Interviewer: The target is a BFN domain-containing protein from Nostocales, possibly just one domain of it: MNNLQKSAFTLVIQPEEKIENRVYIIVNYLAKTYLESQWLITEIDATGLLGNRLTSILNNQENTTISSSDFLQLLQEEGQILDLEATLVKSSQEIITVFIRDGYSVDILGVTELLPVNVLNNCIQVDANLFDTQETEISQPKINVVYQKIA

The starting design is a 68-residue minibinder: MRSIAWLRRILPFAKNPEAKAFLRKLIELYEAGKITYKELMRSMIRYRRETGYTSADEKRYEDLYGRR

The predicted pose of the binder on its target:
């Protein structure tokens, strides 16, 4: 299958659902479908053991991946995720990216037709171009400009 | 250029005026091409760690206290 078409879903806010639990459901389902797969961590801001471990993975210059089984174990630990970008990779192919944004939204991008209706419960389909992860540089100001406090 | 549509979706829920102004500044810089997506994300994370602010926590607490 050489289909490069991406689709995207976003979770409608459910007050009774912890967003970390939805990520667990997604990772758990995909772990059963894609044995020996790895998750590439490209963004993490979180508290607790979950945050400490994923931050260490992100900062490892040689390997920023975690196995699905280790990822599932960490998602059961105490911690709140504020930002996450994790991509399931199988055979050098990016399959699905899961996002948490500002501790608020859960977004899913990729070959989402692989996810059954019960995993996508309370999600709505959105334009995949809203979540394109490929970055194209236009200009590069110095980073210090952005961190200034607004008086 | 990576989409920041998600940031525009959460901006209205940022009730703290200083945090809202900070997020608007990040959007302006990013859309003007003056910062990269990585720089935007690092700035947001640093702001949270220094101030303790997150729009998710503010929205969640407002729903609990503002509706009851």
């Amino acid at each position: 299958m050489n289909n490069l078409q991406k689709s995207a879903f976003t979770l409608v806010i459910q007050p009774e659902e912890k967003i970390e639990n939805r990520v667990y459901i997604i990772v758990n389902y995909l772990a059963k479908t894609y044995l020996e797969s790895q998750w590439l961590i490209t963004e993490i801001d979180a508290t607790g053991l979950l945050g400490n471990r994923l931050t260490s993975i992100l900062n490892n210059q040689e390997n920023t991946t975690i196995s699905s089984s280790d990822f599932l174990q960490l998602l059961q630990e105490e911690g709140q995720i504020l930002d996450l970008e994790a991509t399931l990779v199988k055979s050098s192919q990016e399959i699905i990216t899961v996002f948490i944004r500002d501790g608020y939204s859960v977004d899913i991008l990729g070959v989402t037709e692989l996810l059954p209706v019960n995993v996508l419960n309370n999600c709505i389909q959105v334009d995949a171009n809203l979540f394109d992860t490929q970055e194209t540089e236009i200009s590069q100001p110095k980073i210090n400009v952005v961190y200034q406090k607004i008086a | 250029m990576r989409s920041i549509a998600w940031l525009r979706r959460i901006l209205p829920f940022a009730k703290n005026p200083e945090a809202k102004a900070f997020l608007r500044k990040l959007i302006e810089l990013y859309e003007a091409g003056k910062i990269t997506y990585k720089e935007l994300m690092r700035s947001m994370i640093r702001y949270r760690r220094e101030t303790g602010y997150t729009s998710a926590d503010e929205k969640r607490y407002e729903d609990l206290y503002g509706r009851r």

What is the site like?

Designer: It centers on target strands carrying Glu43, Asp45, Leu82, Asp83, Glu85, Arg101 and Tyr104, with Asp102 in a loop and a short helix around Leu130. The starting binder has no reliable placement on the target. All structures and effects on binding here are model predictions, untested by any assay.

Interviewer: Each variant is compared with the parent, the best design so far. What does p.Phe22Met/p.Arg49Lys do to the binder?

Designer: The calculation disfavors it. The second helix trades a ring for a flexible chain, and the third keeps its charge. Neither design docks convincingly, so contacts offer no explanation.

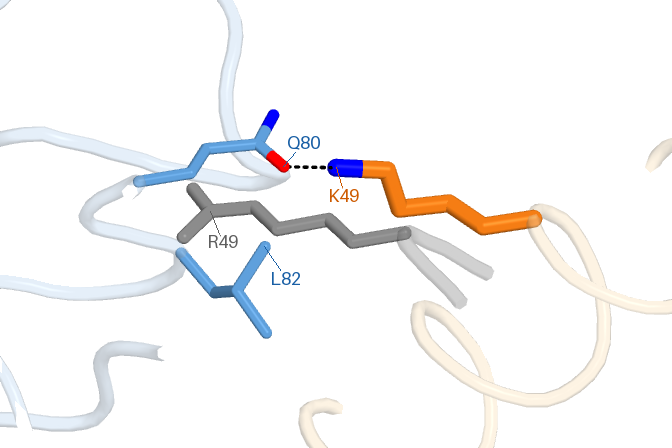
Binder p.Arg49Lys with target Gln80 and Leu82, old binder overlaid on the new pose; old side chains are gray, new ones orange and target residues blue. Dashes in these pictures mark polar contacts in a single prediction; the text follows the consensus of the predictions, so the two can differ.

Interviewer: And p.Ile10Val/p.Arg48Thr?

Designer: This is disfavored too. Both side chains shorten and a positive charge disappears, but the placement stays too uncertain to blame either.

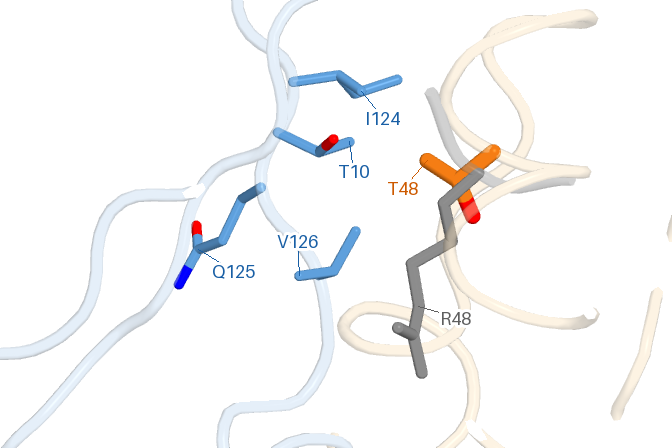
Binder p.Arg48Thr with target Thr10, Ile124 and Val126, old binder overlaid on the new pose.

Interviewer: What about p.Trp6Phe/p.Met41Arg?

Designer: It falls below the parent in the calculation. The first helix gets a smaller ring and the third an extra charge, and still no dependable interface appears.

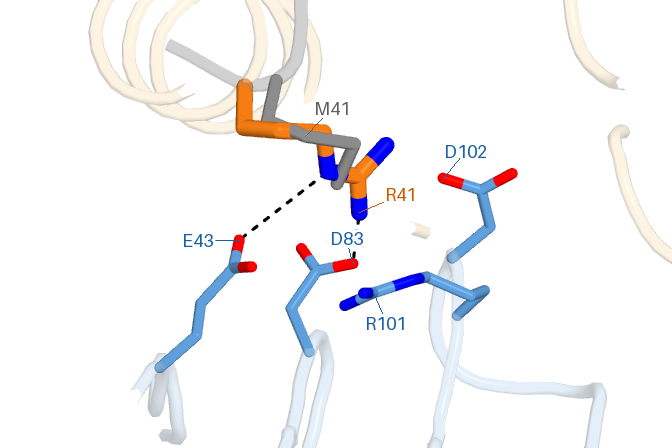
Binder p.Met41Arg with target Glu43, Asp83, Arg101 and Asp102.

Interviewer: How does p.Gly33Tyr/p.Lys38Phe fare?

Designer: The calculation prefers the parent. Aromatic rings enter a loop and the third helix without settling the binder anywhere, so the cause is unclear.

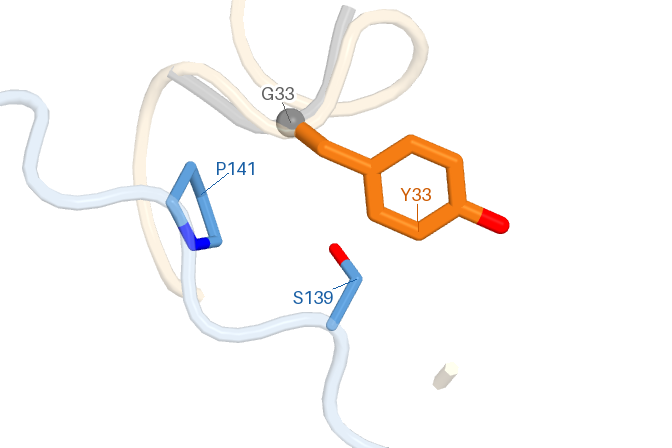
Binder p.Gly33Tyr with target Ser139 and Pro141, old binder overlaid on the new pose.

Interviewer: What happens with p.Phe13Tyr/p.Ser55Tyr?

Designer: This variant is favored and becomes the parent. The binder now has a credible placement. Its loop residue Tyr55 rests against target Asp102 and makes a backbone hydrogen bond with it, while Tyr13, in the first helix, has no consistent partner. The larger side chain may help seat the loop, though the two substitutions are not tested separately.

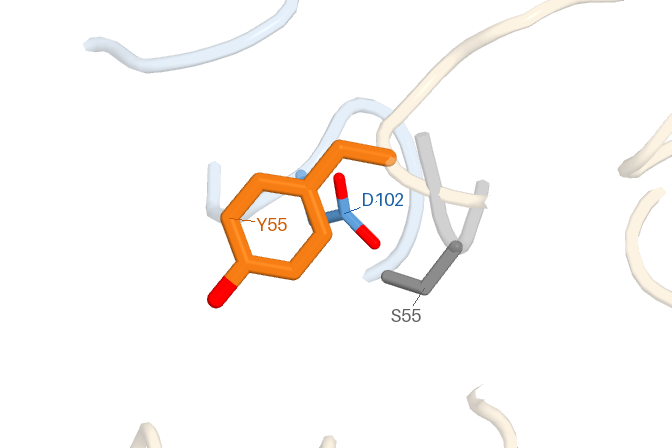
Binder p.Ser55Tyr with target Asp102, old binder overlaid on the new pose.

Interviewer: From that parent, what does p.Arg2Tyr/p.Leu29Ile do?

Designer: The calculation disfavors it. In the parent, binder Arg2 forms a salt bridge with target Glu85 and lies against Thr133, despite the like charge of Arg101 nearby. Binder Leu29, in the second helix, touches target Ile150. The variant's placement is uncertain, perhaps because tyrosine cannot keep the salt bridge.

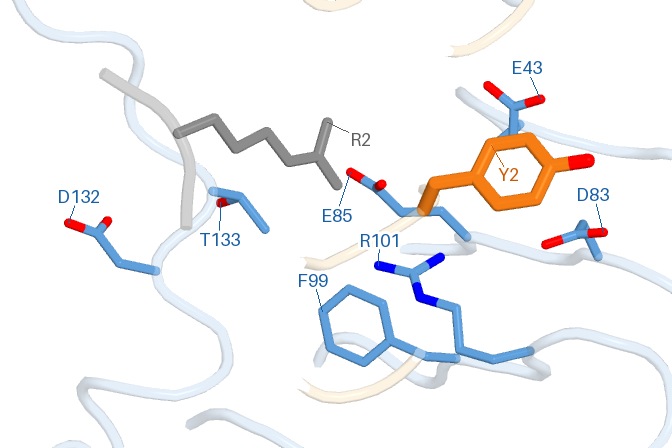
Binder p.Arg2Tyr with target Glu85, Arg101 and Thr133, variant overlaid on the parent's pose.

Interviewer: And p.Ile10Val/p.Tyr65Ser?

Designer: It is disfavored. Binder Ile10 has no lasting target contact, and Tyr65, in the tail, only grazes target Ser105. Such light involvement does not explain why shrinking both leaves the docking unreliable.

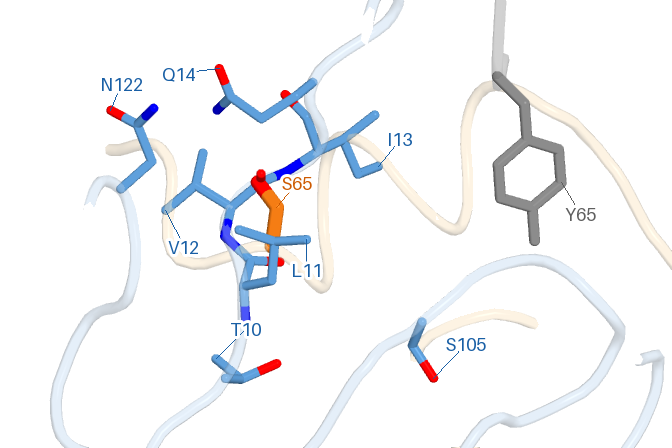
Binder p.Tyr65Ser with target Thr10, Ile13 and Ser105, variant overlaid on the parent's pose.

Interviewer: What about p.Leu29Ala/p.Arg48Tyr?

Designer: The calculation strongly disfavors it. Binder Arg48 reaches from the third helix to form salt bridges with target Asp45, Asp83 and Asp102, while leaning on Leu82. Neutral tyrosine cannot balance that acidic cluster, which may be why the defined pose is lost. Alanine also has less reach toward target Ile150.

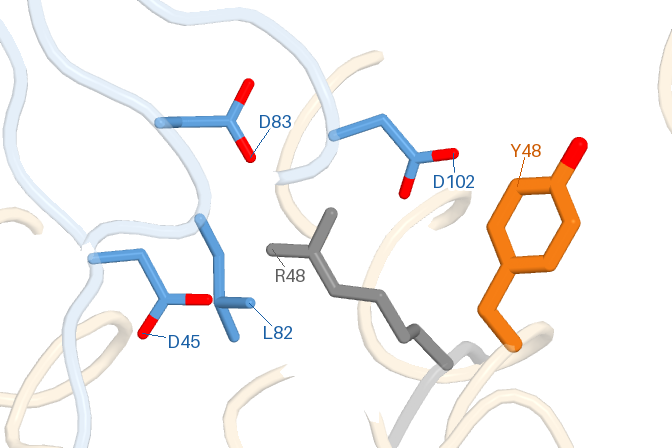
Binder p.Arg48Tyr with target Asp45, Leu82, Asp83 and Asp102, variant overlaid on the parent's pose.

Interviewer: How does p.Glu28Arg/p.Arg48Met compare?

Designer: Again the parent is favored by a wide margin, and the variant finds no secure placement. Binder Glu28 has no regular target partner, so position 48 is the likelier cause. Methionine is long and flexible but offers the aspartates no charge, and an arginine added in the second helix does not appear to compensate.

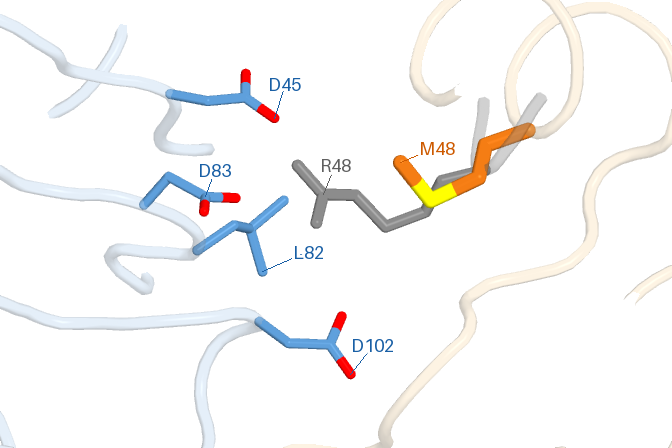
Binder p.Arg48Met with target Asp45, Leu82, Asp83 and Asp102, variant overlaid on the parent's pose.

Interviewer: What comes of p.Met1Arg/p.Arg49Lys/p.Tyr65Leu?

Designer: It is heavily disfavored, and the docking becomes doubtful. In the parent, binder Met1 makes a backbone hydrogen bond with target Thr136, Arg49 pairs with target Asp45, and Tyr65 brushes Ser105. Lysine keeps the charge but lacks arginine's broad hydrogen-bonding tip. That might matter, though any of the three substitutions could contribute.

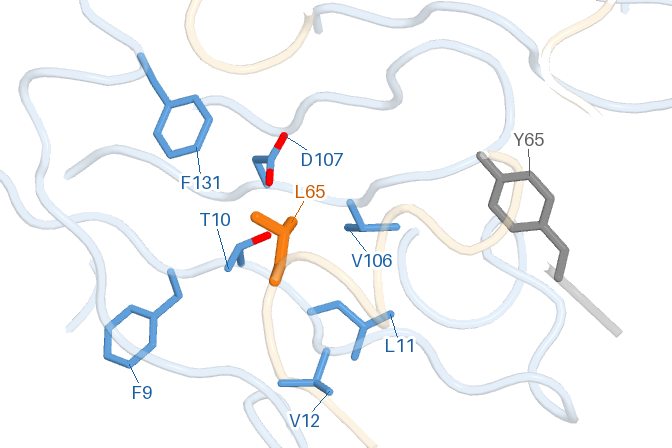
Binder p.Tyr65Leu with target Thr10, Asp107 and Phe131, variant overlaid on the parent's pose.

Interviewer: And p.Arg2Glu/p.Arg9Glu?

Designer: The calculation goes against these charge reversals, and no clear pose remains. Glutamate at binder position 2 would face target Glu85, plausibly turning attraction into repulsion, even with Arg101 nearby. Binder Arg9, in the first helix, has no stable contact in this parent.

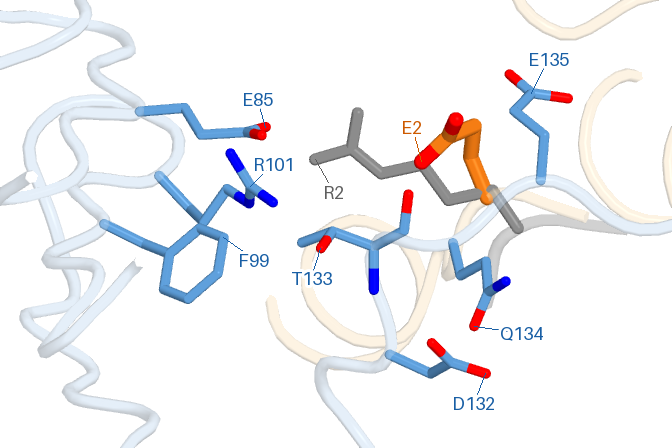
Binder p.Arg2Glu with target Glu85, Arg101 and Thr133, variant overlaid on the parent's pose.

Interviewer: What about p.Met1Trp/p.Thr54His?

Designer: This pair is disfavored, with an unsettled placement. Binder Met1 bonds to target Thr136 through the backbone, and loop residue Thr54 only skims target Asp102. The new rings may fit poorly, but the contacts do not show why.

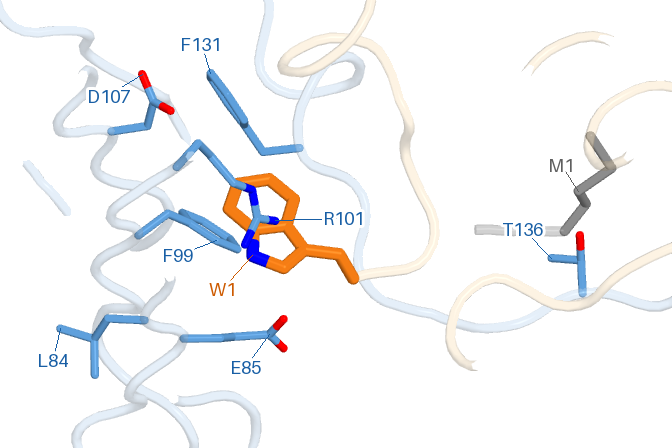
Binder p.Met1Trp with target Glu85, Phe131 and Thr136, variant overlaid on the parent's pose.

Interviewer: How does p.Arg8Tyr/p.Ile10Leu/p.Leu64Phe fare?

Designer: The calculation strongly favors it, making it the new parent. None of these binder positions had a consistent contact. Now Leu10 sits against target Asp102 and Phe64 against target Gly48, while Tyr8 remains unengaged.

The pose also shifts. Binder Arg9, Ala56 and Tyr61 come to rest on target Phe131, Tyr104 and Leu82, respectively. Binder Phe22 and Lys25 leave target Ile150, and Lys38 loses its hydrogen bond to the backbone of target Thr42. The gain may reflect better seating overall, and no single substitution can take the credit.

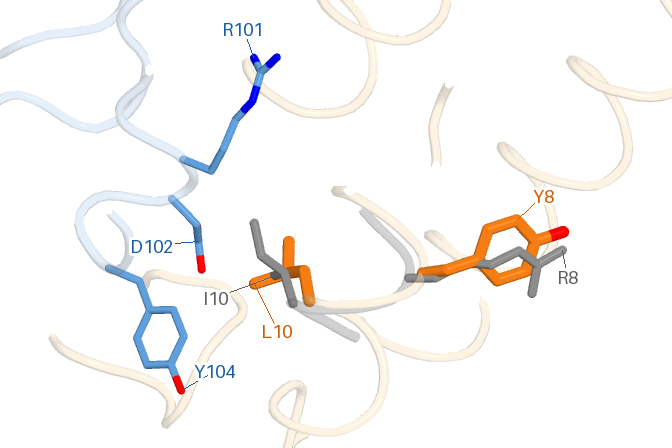
Binder p.Arg8Tyr/p.Ile10Leu with target Arg101, Asp102 and Tyr104.

Interviewer: What does p.Pro12Ala/p.Tyr65Trp do?

Designer: It is favored, and both substitutions carry forward. Binder position 12 has no steady partner before or after, and Trp65 gives up tyrosine's faint contact with target Asp45. Meanwhile binder Arg9 gains a hydrogen bond to target Ser105 and leaves Phe131. Alanine restores a backbone hydrogen-bond donor that proline lacks, so it may steady the first helix, but that is an inference.

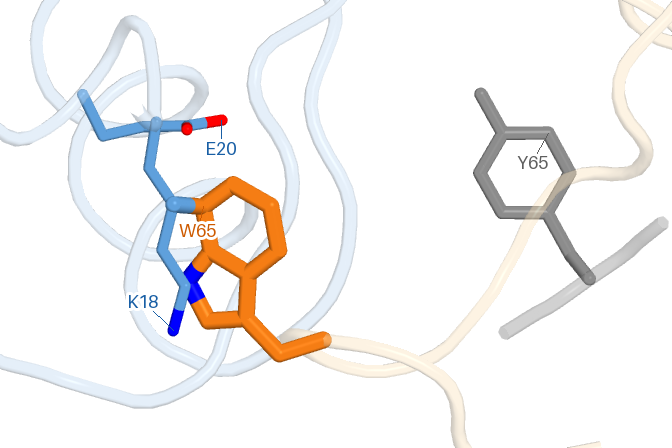
Binder p.Tyr65Trp with target Lys18 and Glu20, old binder overlaid on the new pose.

Interviewer: And p.Arg2Lys/p.Arg9Asn?

Designer: The calculation disfavors it sharply, and the placement turns unreliable. Binder Arg9 now hydrogen-bonds to target Thr10 and Ser105, forms a salt bridge with Asp107 and lies against Tyr147. Short, neutral asparagine probably cannot span that network. Lysine at position 2 could still pair with target Glu85, but its own effect is not isolated.

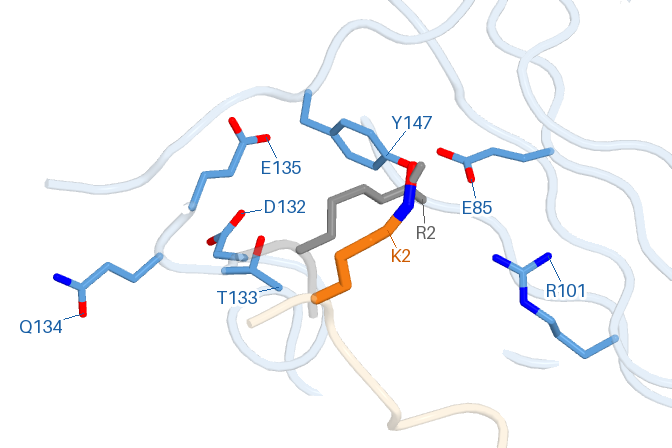
Binder p.Arg2Lys with target Glu85, Arg101 and Thr133.

Interviewer: What about p.Ile45Leu/p.Tyr55Arg?

Designer: This one is strongly disfavored and no longer docks dependably. In the parent, binder Ile45 in the third helix contacts target Asp45, and Tyr55 nestles against target Asp102. Arginine might seem to suit an aspartate, but the existing contact relies on packing and a backbone bond. Shape may matter more than charge here, at either position.

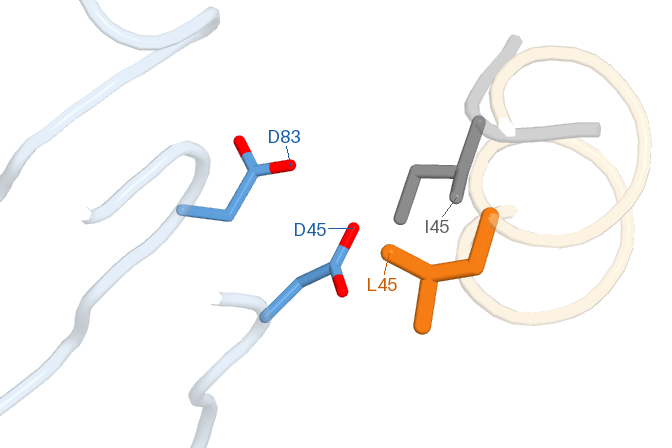
Binder p.Ile45Leu with target Asp45 and Asp83.

Interviewer: How does p.Met41Gln/p.Arg48Ser compare?

Designer: By the calculation it falls far behind the parent, without a trustworthy pose. Binder Met41, in the third helix, lies against target Glu43, and glutamine makes that position more polar. Serine is too short and lacks the charge to replace Arg48 among the target's aspartates, which is probably the larger loss.

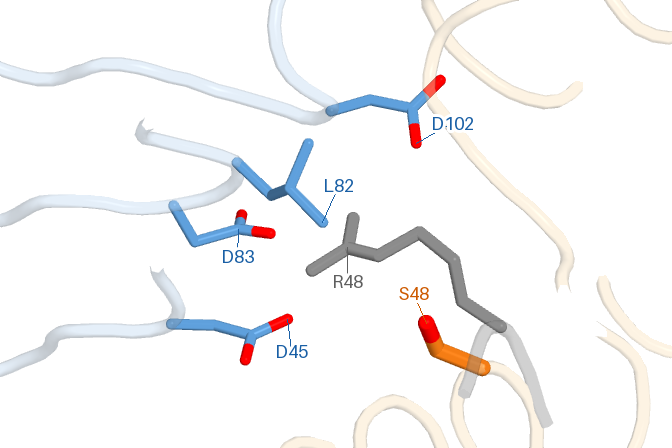
Binder p.Arg48Ser with target Asp45, Leu82, Asp83 and Asp102, variant overlaid on the parent's pose.

Interviewer: Which design is best overall?

Designer: The one carrying p.Arg8Tyr/p.Ile10Leu/p.Pro12Ala/p.Phe13Tyr/p.Ser55Tyr/p.Leu64Phe/p.Tyr65Trp. The calculation favors it greatly over the start and is confident in its interface. Its sequence is: MRSIAWLYRLLAYAKNPEAKAFLRKLIELYEAGKITYKELMRSMIRYRRETGYTYADEKRYEDFWGRR

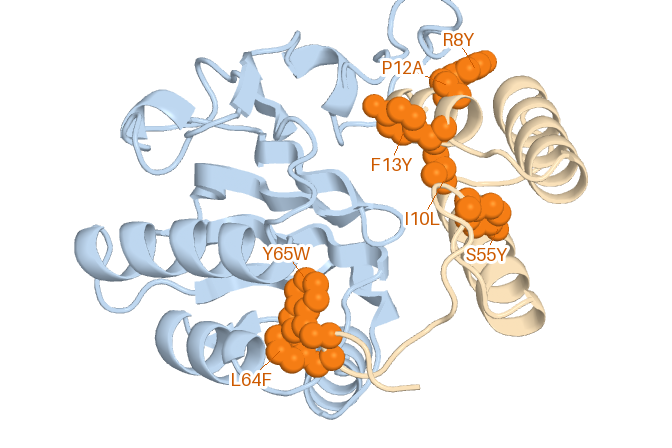
The whole final complex, with the target pale blue, the binder pale orange and side chains that differ from the start as orange spheres.

Interviewer: So what does this target want from a binder?

Designer: The predictions favor long, positive side chains at its acidic patches. Binder Arg48 meets target Asp45, Asp83 and Asp102, with Arg49 also pairing with Asp45. Binder Arg2 meets Glu85, and Arg9 reaches Asp107, Thr10 and Ser105.

Around these, they favor nonpolar and aromatic packing. Binder Leu10, Tyr13 and Ala56 gather on target Tyr104, while Trp6 covers Arg101, Tyr8 meets Val146 and Tyr61 meets Leu82. Binder Met41 and Ile45 lie against target Glu43 and Asp45. Hydrogen bonds tie binder Tyr37 to target Arg101 and, through backbone atoms, Tyr55 and Ala56 to Asp102 and Met1 to Thr136. The first helix seems to do better with alanine than proline at position 12.

The predictions argue against neutralizing Arg48, reversing the charge of Arg2, shortening Arg9 or trading Tyr55 for arginine, and even lysine is a doubtful stand-in for arginine. Since every variant combines substitutions, these preferences for individual positions remain inferences.